Substitutions in a helical minibinder against ribosome hibernation promoting factor

The binder covers a surface made mainly of β-strands and adjoining loops on ribosome hibernation promoting factor from Bdellovibrionota. This surface combines a small nonpolar patch with surrounding threonine, asparagine and lysine side chains. The binder has 70 residues and lays two helices across it. All structures and effects described here are predictions, and none rests on a binding measurement.

Target sequence: MTLNISFKHLDPTDAIKNYTSEKSEKLRKYFNGKTAISWNFTVEKANHIAHCHLIGNNMNYFGEATTTDLYASIDLAIDKIETQLRKHKEKIKNHHKQAKETNEEESS

Starting binder sequence: PSREEIIDALQDVIQFLWDLAAFYANKWNKVDDQEPSEENEIKKEIYSQRIDVLLQLIDFTNEILERVRQ

Co-folded model of the target and the binder:
Amino acid sequence: MTLNISFKHLDPTDAIKNYTSEKSEKLRKYFNGKTAISWNFTVEKANHIAHCHLIGNNMNYFGEATTTDLYASIDLAIDKIETQLRKHKEKIKNHHKQAKETNEEESS
Amino acid sequence: PSREEIIDALQDVIQFLWDLAAFYANKWNKVDDQEPSEENEIKKEIYSQRIDVLLQLIDFTNEILERVRQ
């Protein structure tokens, strides 16, 4: 897994980096291949923006959230990505099953 | 070039590689929405291989960046 974390208009801390890394490992478990995750954190006045971009299994996933607490923004961004991942994994599972059944019939 | 300039350049390379990987992931996704066919599976495999190489390059460039920061 490749993890990039970028900070704009706020100082990076080990606490945020470690929290983000731990949460990113949870996202990686949805994939069985090379995974890349990019986080961009910024502050605009009281708004803490967390933007996550994930590439895995040839797909793009995006999650963004803005709150007054960066940890909350990270959690919400992850929830949005996990929702997309669960829906997409179910779609791929059904499509792959249909293709496999067709191939087995032809092989017979 | 200063240490800071080198860090900025490596971050630009990572951003470029990331944008390119995302570009091929979008192409992969569009083909995946089409009717299954042998041609479309070949296209998806080509895009998948390009994405995999780009992700390896991002990983390598990030390792260099971390060494420069230390």

In the starting design, binder helix 1 places Trp18 against target Ala36, Ile37, Ser38, His53 and Ile55, while binder Ala25, Asn26 and Trp28 meet target residues 58 to 60. Helix 2 reaches target Thr2, Lys34, Ile55 and Asn58. Each round alters the incumbent, the best design so far, and is compared with it. Target residues are always identified as such, and all others belong to the binder.

1. With p.Ala25Asn, the design is expected to be a much weaker binder. Ala25 rests against target Met59 and Asn60, whereas the asparagine variant cannot be placed reliably on the target. A plausible inference is that a site fitting a methyl group has too little room for an amide. The starting design remains the incumbent.

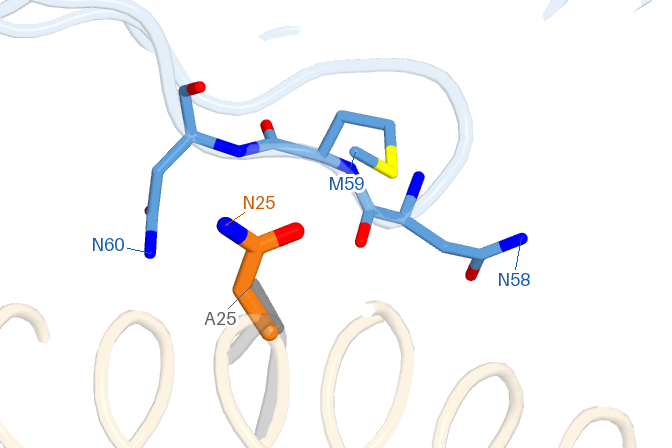
Close-up of p.Ala25Asn overlaid on the earlier pose, with the old side chain in gray, the new one in orange and target Asn58, Met59 and Asn60 in blue. Throughout, dashed lines are the polar contacts of just the one model drawn; the text goes by what most predictions agree on, which may be fewer bonds.

2. The substitution p.Gln56Asp is expected to make a much stronger binder. On helix 2, Gln56 only grazes target Lys34, but Asp56 lies against it and forms a salt bridge. Asp52, one turn away, also gains contact with this lysine. Replacing a neutral amide with a carboxylate beside a positive charge probably accounts for the gain. This variant becomes the incumbent.

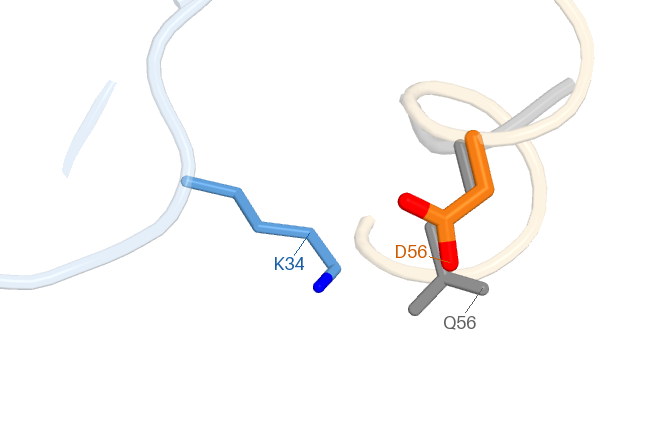
The p.Gln56Asp substitution beside target Lys34.

3. Together, p.Trp18Phe and p.Ile58Leu yield what is expected to be a stronger binder. Phe18 keeps the contacts with target Ala36, Ile37, Ser38, His53 and Ile55, although it lacks the tryptophan's hydrogen bond to the histidine. Position 58 stays at the fringe of the interface. Elsewhere, Ile14 meets target Asn4, and Asn62 gains contact with target Thr2 and a hydrogen bond to the backbone of target Leu3. The smaller ring may let the helices settle better, but neither substitution is tested alone. Both are carried forward.

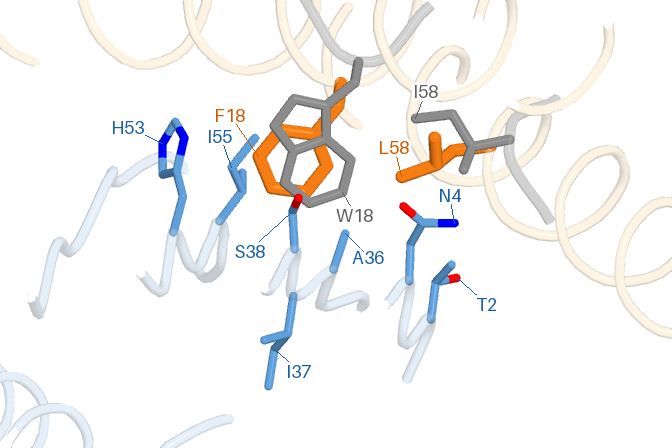
The p.Trp18Phe and p.Ile58Leu substitutions with target Thr2, Asn4, Ala36, Ile37, Ser38, His53 and Ile55.

4. The variant carrying p.Leu55Trp and p.Asn62Tyr is expected to be a far weaker binder. In the incumbent, Leu55 sits against target Lys34 and Ile55, and Asn62 hydrogen-bonds to target Asn4 and the backbone of target Leu3. No dependable arrangement of the complex emerges with the two aromatic residues. Either could crowd helix 2 away from the strands, and neither is kept.

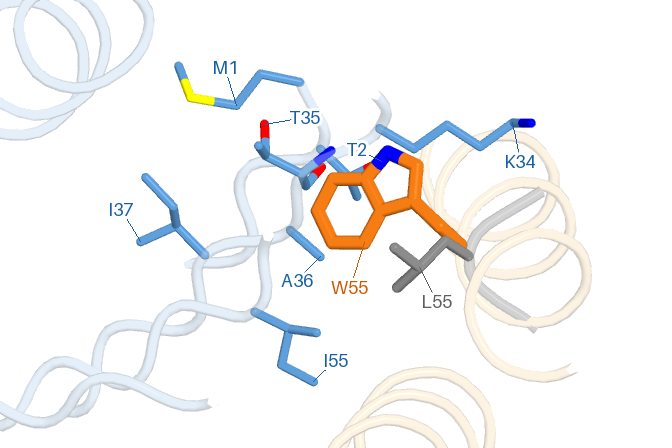
The p.Leu55Trp substitution overlaid on the earlier pose, near target Thr2, Lys34, Ala36 and Ile55.

5. After p.Asp33Gln, the design is expected to bind about as well as before. Neither side chain makes a lasting contact with the target in this background, which may be why removing the charge matters so little. The incumbent keeps Asp33.

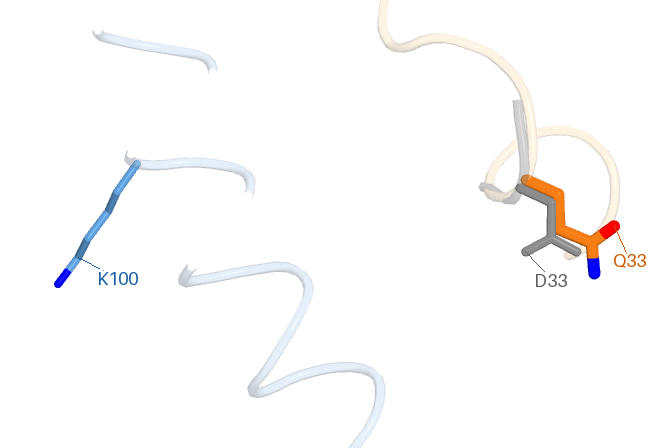
The p.Asp33Gln substitution shown with target Lys100.

6. A weaker binder is expected from p.Ile51Met with p.Asp59Ile. Met51 contacts target Asn58 as isoleucine does. Ile59 lies against target Thr2 but cannot reproduce the aspartate's hydrogen bond, and the backbone of Ala22 loses its hydrogen bond to target Asn60. These polar losses may contribute, though the cost cannot be assigned to either substitution. The incumbent stands.

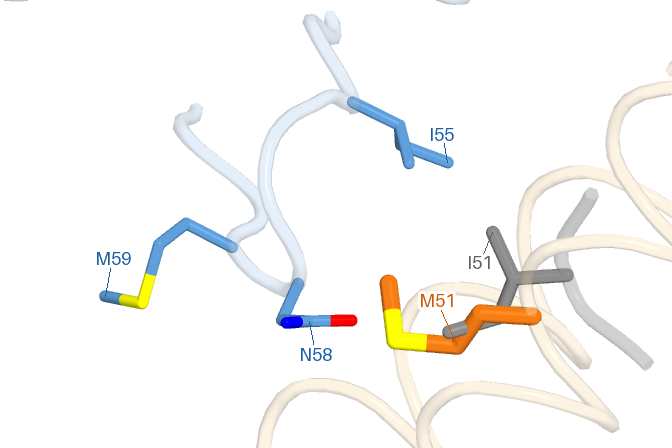
The p.Ile51Met substitution with target Ile55, Asn58 and Met59.

7. Combining p.Asp33Glu and p.Leu65His is expected to give a comparable binder. Position 33 still has no stable partner, and His65 gives up the leucine's marginal contact with target Asn4. Ala22 gains contact with target Ile55 as Leu55 loses it, and hydrogen bonds disappear between Asn26 and target Asn60 and between Asn62 and target Leu3. The contacts do not explain why these losses are tolerated. Neither substitution is adopted.

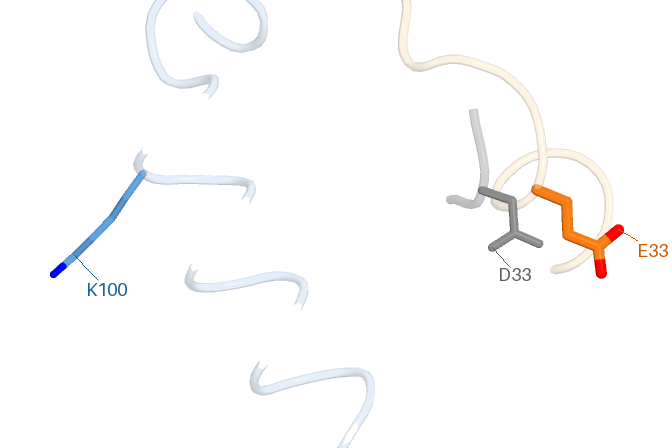
The p.Asp33Glu substitution shown with target Lys100.

8. The p.Phe18Tyr variant is expected to be a much weaker binder. Tyr18 still touches target Ala36, Ile37 and Ser38 and adds hydrogen bonds to the backbone of the latter two, but it loses target His53 and Ile55. Asn26 and the Ala22 backbone also lose their hydrogen bonds to target Asn60. Satisfying the added hydroxyl appears to draw the ring off part of its patch, so that the new bonds cost more than they return. Phe18 stays.

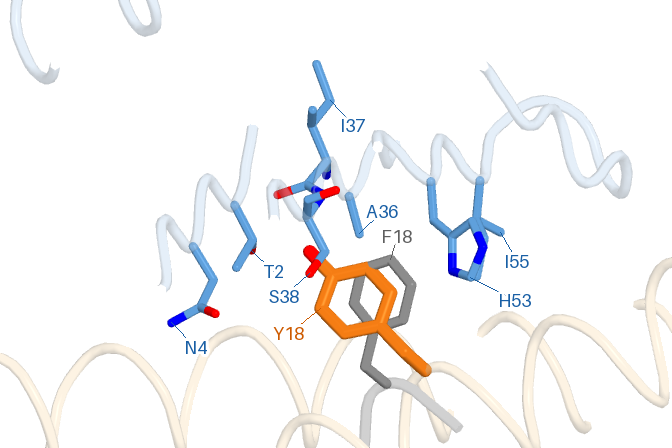
The p.Phe18Tyr substitution among target Ala36, Ile37, Ser38, His53 and Ile55.

9. With p.Asp32Ile and p.Leu58Ile, the design is expected to be a stronger binder. Position 32 has no persistent target contact before or after, and position 58, restored to its starting isoleucine, still only brushes target Thr2 and Ala36. Elsewhere, Gln11 gains contact with target Ser6 and Asp59 fits more closely against target Thr2, while the Ala22 backbone loses its hydrogen bond to target Asn60. Contacts at the substituted sites do not explain the gain, which may be indirect. Both substitutions enter the incumbent.

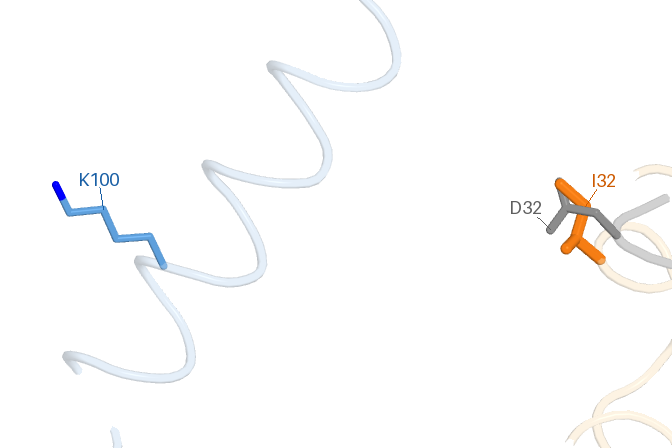
The p.Asp32Ile substitution shown with target Lys100.

10. Introducing p.Asn26Glu leaves the expected binding strength essentially unchanged. Asn26 hydrogen-bonds to target Asn60, which Glu26 scarcely reaches, and a new hydrogen bond joins the Ile32 backbone to target His95. The original bond is presumably either dispensable or offset by the new one. The incumbent retains Asn26.

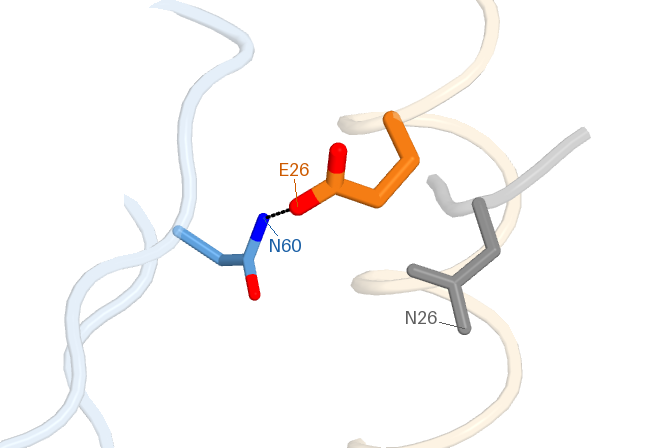
The p.Asn26Glu substitution beside target Asn60.

11. The p.Ala22Ile variant is expected to be a binder of similar strength. Ala22, on helix 1, contacts target Asn60, and isoleucine extends this to target His53 and Ile55. Meanwhile, Ala25 loses contact with target Asn60. The added packing may be balanced by a looser fit one turn along the helix. The substitution is not carried forward.

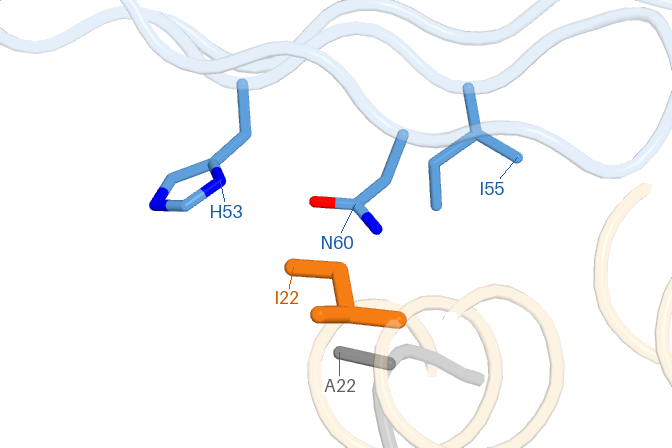
The p.Ala22Ile substitution with target His53, Ile55 and Asn60.

12. Neither a stronger nor a weaker binder is expected from p.Ser48Gln with p.Asp59Lys. Gln48 preserves the serine's hydrogen bond to target Asn58 and adds packing against it. Lys59 stays against target Thr2 without the aspartate's hydrogen bond, and Ala25 loses contact with target Asn60. The bond from position 59 therefore seems inessential, although Gln48 could be compensating. The incumbent is unchanged.

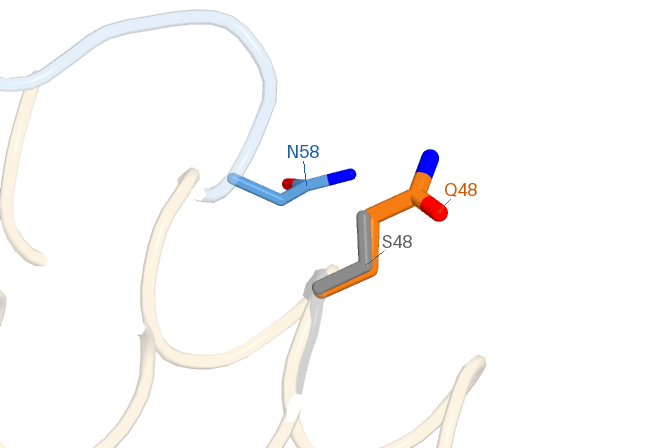
The p.Ser48Gln substitution beside target Asn58, with the old binder overlaid on the new pose.

13. The pair p.Leu55Ser and p.Arg69Val is expected to produce a much weaker binder. Ser55 hardly reaches target Lys34 and Ile55, which leucine covers, and Val69 loses the arginine's hydrogen bond to the backbone of target Ile5. The binder moves on the surface, parting Gln11 from target Ser6 and breaking the salt bridge between Asp52 and target Lys34. Shortening both side chains plausibly removes two supports from helix 2, but their separate effects are unknown. Both substitutions are discarded.

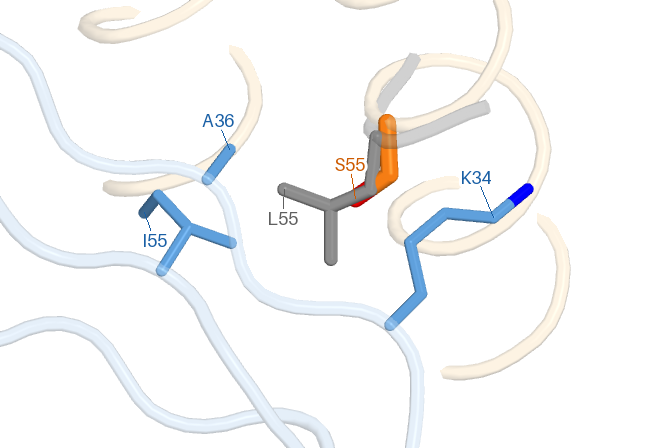
The p.Leu55Ser substitution with target Lys34, Ala36 and Ile55.

14. With p.Phe18Glu, a far weaker binder is expected. The phenyl ring spans the patch around target Ala36 and Ile55, while the glutamate variant has no reliably modelled position on the target. Burying a carboxylate there would probably strip away its water without replacing the ring's nonpolar packing. The incumbent keeps Phe18.

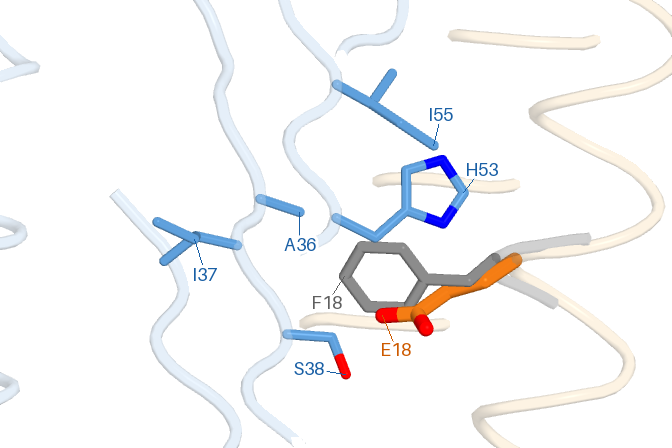
The p.Phe18Glu substitution overlaid on the earlier pose, with target Ala36, Ile37, Ser38, His53 and Ile55.

15. The design bearing p.Phe18Leu and p.Trp28Phe is expected to be about as strong a binder as the incumbent. Leu18 touches target Ala36, Ser38, His53 and Ile55 only lightly, and Phe28 keeps target Asn58 but loses target Met59. Ala21 gains contact with target Ile55, perhaps making up some of the difference. In this combination, at least, nonpolar character at position 18 seems to matter more than aromaticity. Neither substitution is retained.

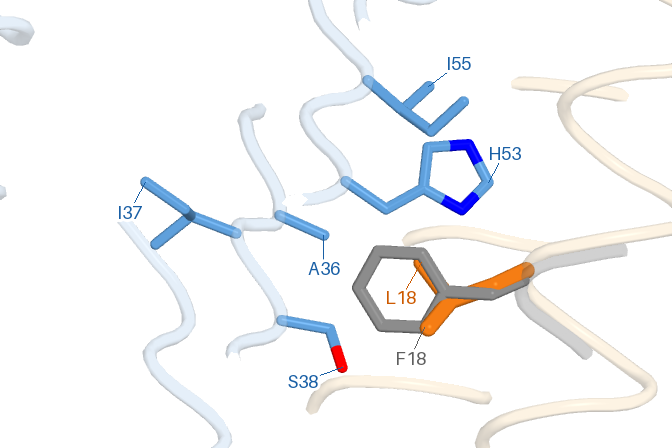
The p.Phe18Leu substitution among target Ala36, Ile37, Ser38, His53 and Ile55.

16. The substitution p.Ala25Leu is expected to make a much weaker binder. Leucine adds target Asn58 to the alanine's contacts with target Met59 and Asn60, but the binder is displaced. Ser48 and Ile51 lose target Asn58, Ala22 loses target Asn60, and Arg69 approaches the like charge of target Lys17. Read with round 1, this suggests that extra bulk is unfavorable here whether polar or nonpolar. Ala25 stays.

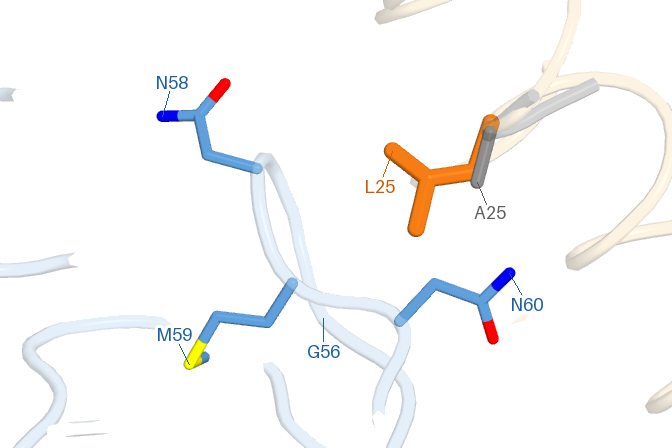
The p.Ala25Leu substitution with target Gly56, Asn58, Met59 and Asn60.

17. The p.Phe18Ser variant is expected to be a far weaker binder. Without the ring that lies across the target's strands, no trustworthy model of the complex results. Serine is probably too small and polar to cover the patch, which suggests that charge is not the only difficulty in round 14. The incumbent stands.

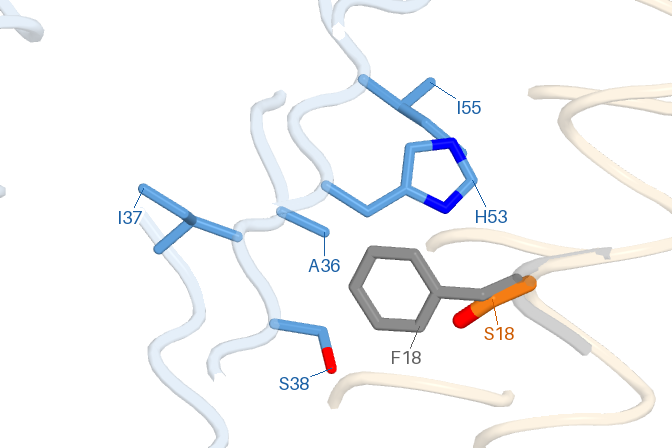
The p.Phe18Ser substitution overlaid on the earlier pose, with target Ala36, Ile37, Ser38, His53 and Ile55.

18. After p.Ala22Leu, the design is expected to be a much weaker binder. Like isoleucine in round 11, leucine reaches target His53 and Ile55 as well as target Asn60. Here, however, the binder changes position: Gln11 loses target Asn4 and Ser6, and Asp59 loses its packing against target Thr2. Because the two side chains are equal in size, their different branching may determine whether the helix stays seated. Ala22 is kept.

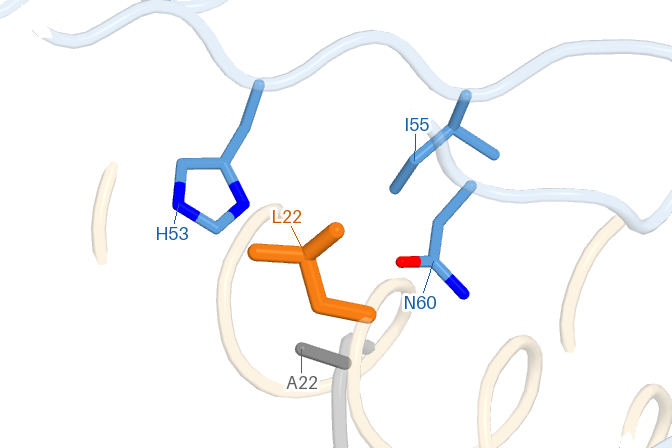
The p.Ala22Leu substitution with target His53, Ile55 and Asn60.

The best design overall is the incumbent from round 9, which is expected to be a much stronger binder than the starting design. It carries p.Trp18Phe, p.Asp32Ile and p.Gln56Asp, with position 58 back at isoleucine.

Final binder sequence: PSREEIIDALQDVIQFLFDLAAFYANKWNKVIDQEPSEENEIKKEIYSQRIDVLLDLIDFTNEILERVRQ

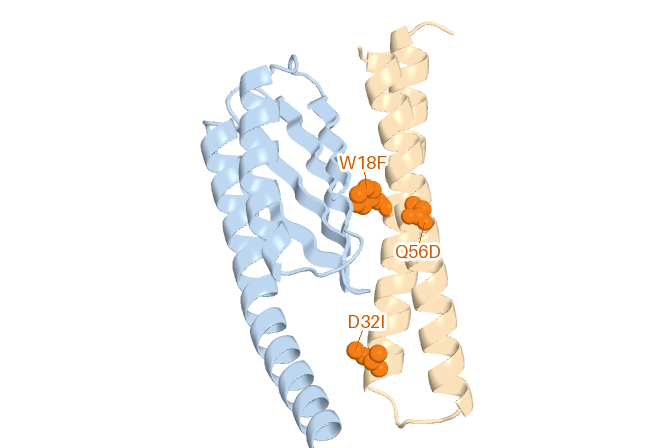
The whole final complex, with the target in pale blue, the binder in pale orange and the side chains that differ from the start as orange spheres.

For this target, the predictions favor a sizeable nonpolar side chain at binder position 18, over target Ala36, His53 and Ile55. Phenylalanine serves in the best design and leucine is tolerated alongside Phe28, whereas tyrosine, glutamate and serine are strongly disfavored. They also favor aspartate at position 56, which joins Asp52 in pairing with target Lys34. Where helix 1 passes close to target Met59 and Asn60, the preference is for alanine at position 25 and for alanine or isoleucine, but not leucine, at position 22.

On helix 2, the predictions support keeping Leu55 for nonpolar packing and Asn62 and Arg69 for hydrogen bonds to the backbone of the target's first strand, although this evidence comes only from paired substitutions. Positions 26 and 33 appear more permissive. The changes to avoid are polar groups at position 18 and added bulk that wins a local contact while moving the rest of the binder off its partners.